The target is the archaeal hydrogenase maturation factor HypA.

Target sequence: MIHELQIASNLMQAVLEAAAGYDGVKKVEEVHLSIGRLTFVGEEQLRFCWQAVTEERELLKGSKLVISEEEVKVKCTSCGYQGDLEVKEDPLYHYMLPAFACPGCGSKVEIESGMGIMVRNVKLMVEDPEDDGDG

Starting nanobody, numbered sequentially rather than by an antibody scheme: QVQLVESGGGLVQAGGSLRLSCAASGFTSSILIMYWYRQAPGKEREWVAAIALSSGSTEYADSVKGRFTISRDNAKNTVYLQMNSLKPEDTAVYYCYVYDGGDYWGQGTQVTVSA

All structures and outcomes here are computed predictions, and real binding may differ.

## Mutant 1: positions 54 and 99

Ser54→Arg/Tyr99→Leu, in the nanobody's CDR2 and CDR3, is predicted to stabilize the complex relative to the start. Ser54 hydrogen-bonds to target Glu56, whereas arginine forms a salt bridge with it and lies against target Glu55 too. Leu99 keeps the tyrosine's contact with target Leu5. A positive charge beside two glutamates is a plausible source of the gain, although neither mutation is tested alone. Both are carried forward.

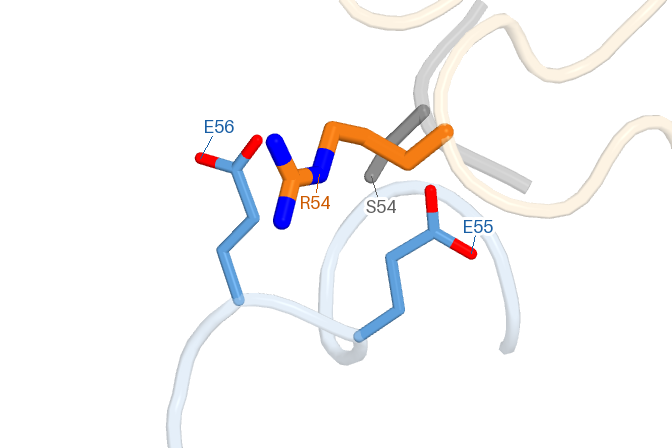
Ser54→Arg beside target Glu55 and Glu56, with the old side chain in gray, the new one in orange and target residues in blue. Dashes in these pictures mark polar contacts in a single prediction; the text follows the consensus of the predictions, so the two can differ.

## Mutant 2: positions 99 and 102

With Leu99→Thr/Gly102→Arg added in CDR3, predicted affinity is higher, and this becomes the best design so far. The smaller threonine only grazes target Leu5, where leucine packs against it, and neither glycine nor arginine at 102 has a lasting contact with HypA. The contacts do not explain the gain.

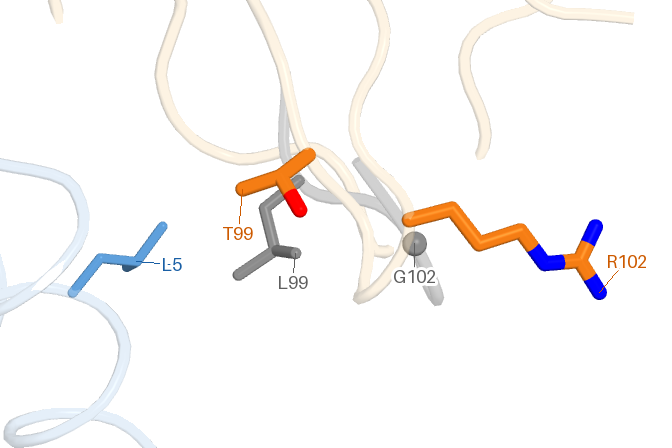
Leu99→Thr/Gly102→Arg, shown with target Leu5.

## Mutant 3: position 99

Thr99→Tyr restores the starting residue and is predicted to destabilize the complex. Yet tyrosine touches more of the target than threonine does, resting on Leu5 and Gln6. The ring may cost more to accommodate than those contacts repay. Thr99 stays.

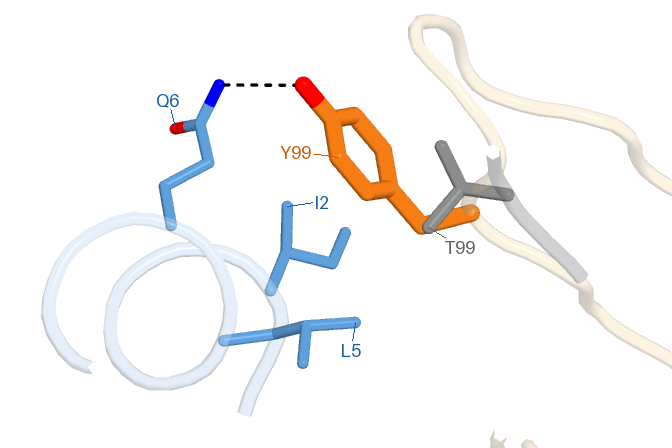
Thr99→Tyr near target Ile2, Leu5 and Gln6.

## Mutant 4: positions 33 and 97

Ile33→Met/Tyr97→Gln is predicted to be very damaging and is dropped. In the best design so far, Ile33 of CDR1 sits against Phe48, Cys49 and Ala52 on a target helix, while Tyr97 of CDR3 covers target Ile2. The mutant cannot be placed reliably on HypA, so its contacts are unknown. A flexible chain replacing a branched one, and a polar amide replacing a ring, could each loosen a hydrophobic patch.

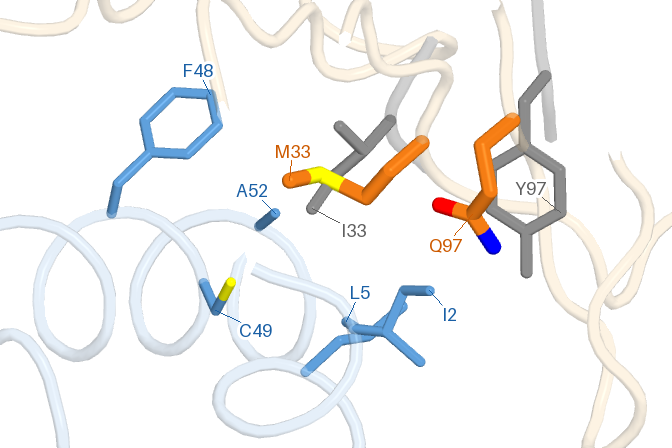
Ile33→Met/Tyr97→Gln with target Ile2, Leu5, Phe48, Cys49 and Ala52.

## Mutant 5: positions 35 and 50

Tyr35→Phe/Ala50→Gly, in CDR1 and CDR2, leaves predicted affinity about the same. Phe35 keeps the contacts with target Met1 and Leu5 and adds Ile2, while Gly50, lacking a methyl group, largely lets go of target Phe48.

The surroundings shift too. Binder Ala52 moves from target Phe48 to the target's own Ala52, and binder Ser55 gains a backbone hydrogen bond to target Glu55. Binder Trp47 and Ser57 lose their packing on target Gln45 and Phe48, respectively. Gains and losses appear to cancel, and the pair is not kept.

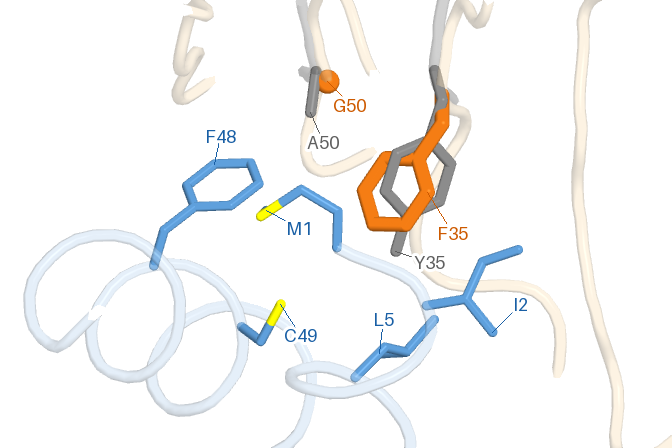
Tyr35→Phe/Ala50→Gly with target Met1, Ile2, Leu5, Phe48 and Cys49.

## Mutant 6: position 55

Ser55→Gly in CDR2 is predicted to be tolerated, without benefit. Serine only brushes target Gln51 and Glu55, and glycine retains a faint contact with the latter. This side chain seems to contribute little, and the design keeps Ser55.

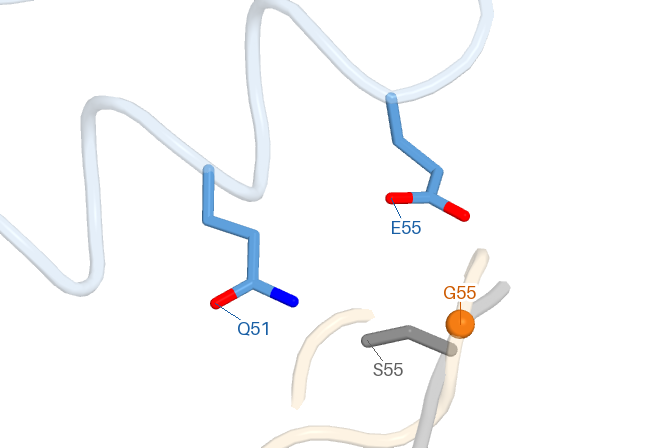
Ser55→Gly beside target Gln51 and Glu55.

## Mutant 7: positions 52 and 58

Predicted affinity is far lower with Ala52→Pro/Thr58→Phe in CDR2. Beforehand, binder Ala52 rests on target Phe48 and Thr58 just reaches the same ring; afterward, no dependable binding arrangement emerges. Proline restricts the backbone and removes an amide hydrogen, so it may distort the loop, but a role for the phenylalanine cannot be excluded. Both are discarded.

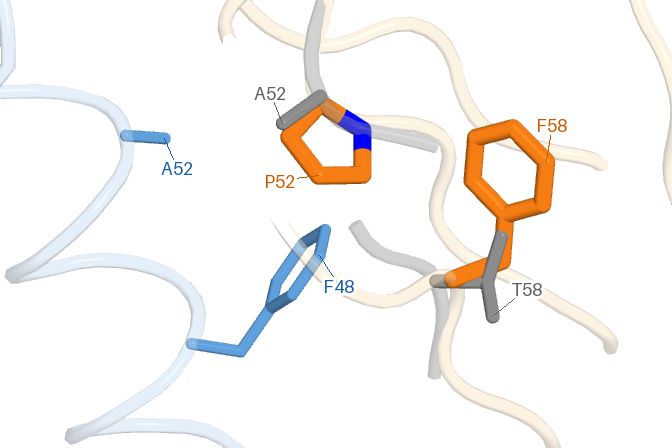
Ala52→Pro/Thr58→Phe laid onto the earlier design's pose, with target Phe48 and Ala52.

## Mutant 8: positions 57 and 99

Ser57→Thr/Thr99→His, in CDR2 and CDR3, is predicted to destabilize the complex severely. Residue 57 packs against target Phe48 either way, and histidine engages target Leu5 more fully than threonine does, so the contacts offer no clear cause. The result fits the idea from mutant 3 that rings suit position 99 poorly, though the extra methyl at 57 may also matter. Neither is retained.

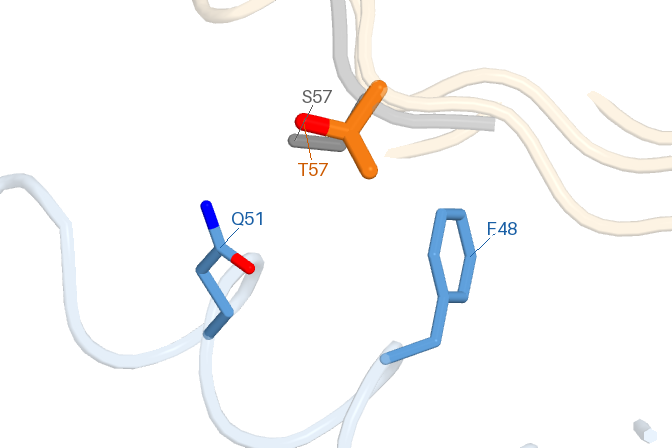
Ser57→Thr near target Phe48 and Gln51.

## Mutant 9: positions 33 and 57

For Ile33→Ala/Ser57→Glu, predicted affinity is much lower than for the best design so far. The mutant has no trustworthy placement, leaving only the old contacts to reason from. Alanine is probably too short to fill the isoleucine's place against target Phe48, Cys49 and Ala52, and glutamate would bring a charge to where Ser57 meets the nonpolar ring of target Phe48. The pair is set aside.

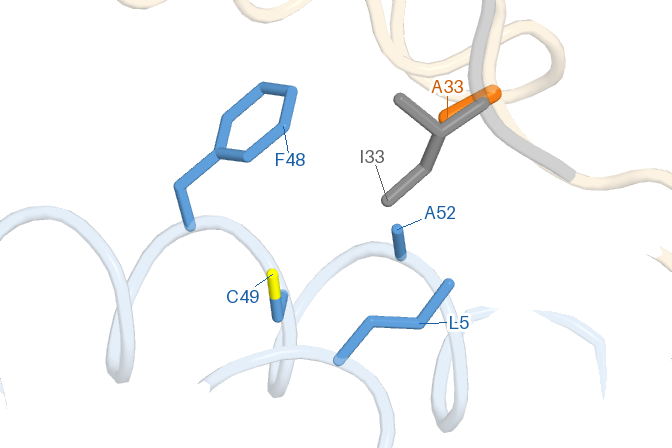
Ile33→Ala superimposed on the earlier design's pose, with target Leu5, Phe48, Cys49 and Ala52.

## Mutant 10: position 59

Glu59→Leu in CDR2 is predicted to be advantageous. The glutamate lies on target Met1 and Phe48, with its negative charge close to that of target Glu44. Leucine packs against all three and against target Gln45. It probably helps by removing the repulsion and giving the methionine and phenylalanine a hydrophobic partner.

The gain comes even though binder Tyr35 loses its packing on target Leu5, as does binder Ser57 on target Phe48. Leu59 joins the best design so far.

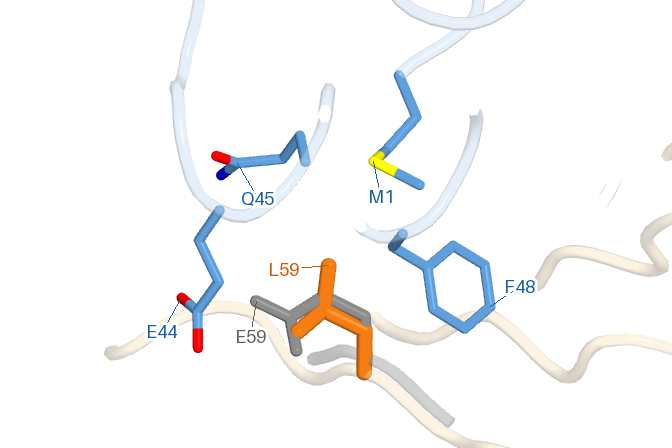
Glu59→Leu among target Met1, Glu44, Gln45 and Phe48.

## Mutant 11: positions 58 and 97

Thr58→Tyr/Tyr97→Phe is predicted to be neutral against the Leu59 design. Residue 58 stays at the fringe of target Phe48, and Phe97 covers target Ile2 as tyrosine does, suggesting that the hydroxyl at 97 is dispensable. Tolerance of a ring at 58 also makes proline the likelier culprit in mutant 7. Neither mutation is adopted.

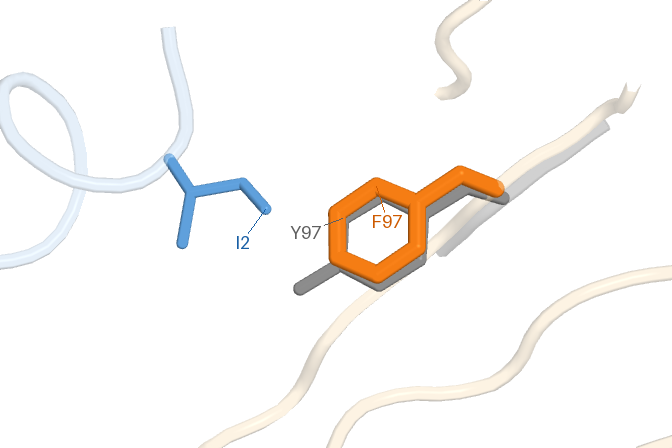
Tyr97→Phe beside target Ile2.

## Mutant 12: positions 50 and 59

The CDR2 pair Ala50→Ser/Leu59→Phe is predicted to be highly damaging. Ala50 and Leu59 both press on target Phe48, with the leucine also meeting target Met1, Glu44 and Gln45. Once they are replaced, the nanobody's position on HypA becomes uncertain. A hydroxyl may be poorly satisfied in this nonpolar cluster, or a rigid ring may not fit where leucine does. Ala50 and Leu59 remain.

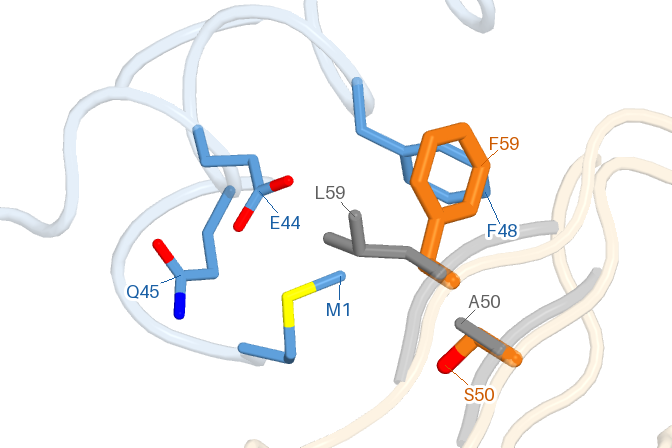
Ala50→Ser/Leu59→Phe laid onto the earlier design's pose, with target Met1, Glu44, Gln45 and Phe48.

## Mutant 13: position 51

Ile51→Val in CDR2 makes no appreciable difference to predicted affinity. Both residues only skim target Phe48, so removing one carbon presumably changes little at the interface. Isoleucine is kept.

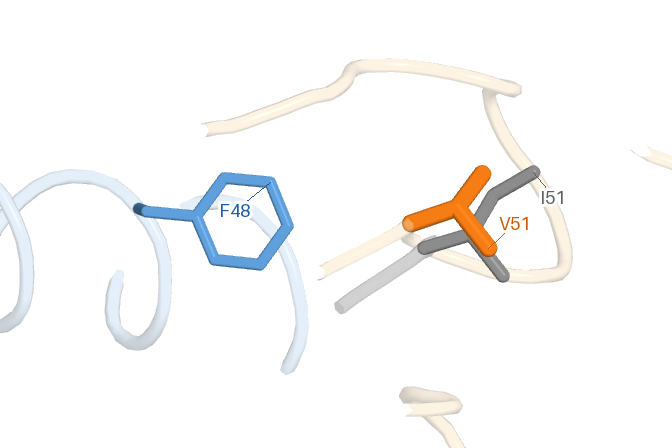
Ile51→Val with target Phe48.

## Mutant 14: positions 33 and 57

Ile33→Phe/Ser57→Ala is predicted to destabilize the complex greatly and is rejected. Phe33 keeps the contacts with target Phe48, Cys49 and Ala52 and also reaches Leu5. Ala57 still grazes target Phe48 but loses serine's slight contact with target Gln51. Elsewhere, binder Arg54 gains packing on target Glu55, while binder Ala52 comes off target Phe48.

The larger ring may disturb the neighboring fit. Methionine, alanine and phenylalanine at 33 all accompany large predicted losses, which suggests a need for isoleucine's shape, though each comes with a second mutation.

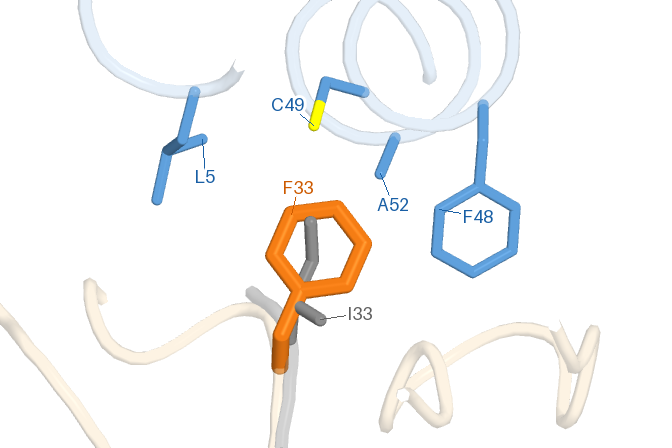
Ile33→Phe with target Leu5, Phe48, Cys49 and Ala52.

## Mutant 15: positions 57 and 58

Ser57→Asn/Thr58→Ser is predicted to be tolerated, but brings no gain. Asparagine hydrogen-bonds to target Gln51, which serine hardly reaches, and residue 58 remains marginal to target Phe48. The new bond may do little more than replace bonds to water. The pair is not carried forward.

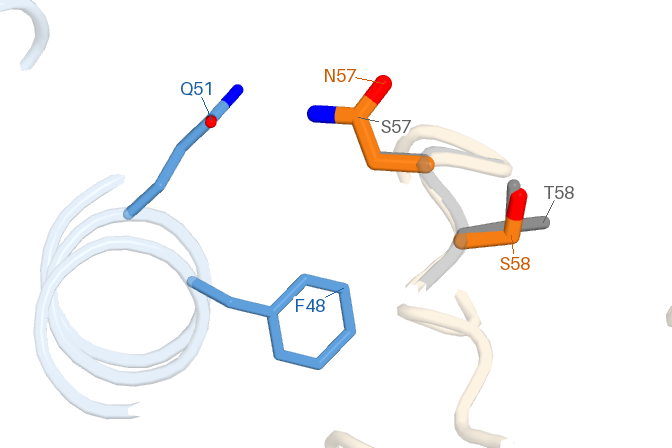
Ser57→Asn/Thr58→Ser near target Phe48 and Gln51.

## What HypA wants from a binder

The best design overall is mutant 10, which differs from the start by Ser54→Arg/Glu59→Leu/Tyr99→Thr/Gly102→Arg. Its predicted affinity is far higher than the starting nanobody's, and its interface is modelled with moderate confidence.

Final sequence: QVQLVESGGGLVQAGGSLRLSCAASGFTSSILIMYWYRQAPGKEREWVAAIALRSGSTLYADSVKGRFTISRDNAKNTVYLQMNSLKPEDTAVYYCYVTDGRDYWGQGTQVTVSA

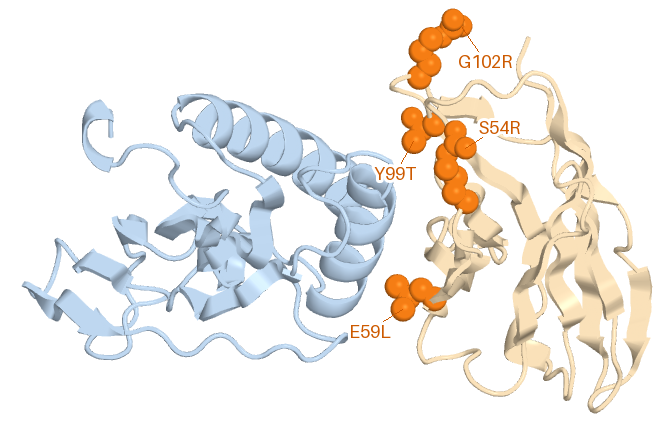
The whole final complex, with the target in pale blue, the binder in pale orange and side chains that differ from the start as orange spheres.

The predictions favor a closely fitted hydrophobic surface around target Phe48, built from binder Ile33, Ala50, Ala52 and Leu59, with Leu32 on target Val53. Leucine in place of glutamate at 59 is the one gain traced to a single mutation. The binder's aromatic residues cover the target's N-terminus, with Tyr35 and Trp47 on Met1, and Tyr37 and Tyr97 on Ile2. Phenylalanine appears acceptable at 35 and 97.

Positive charges complement the target's glutamates in the model: binder Arg54 pairs with Glu56, and framework Lys65 with Glu44. At binder position 99 the predictions prefer a small threonine to tyrosine, while modest changes at 51, 55 and 58 seem to matter little.

They disfavor a negative charge at 59 and a ring at 99. On the weaker evidence of paired mutations, they also argue against replacing Ile33, or introducing serine at 50, proline at 52, phenylalanine at 59 or glutamine at 97. On this surface, matching shape and charge is predicted to count for more than adding contacts.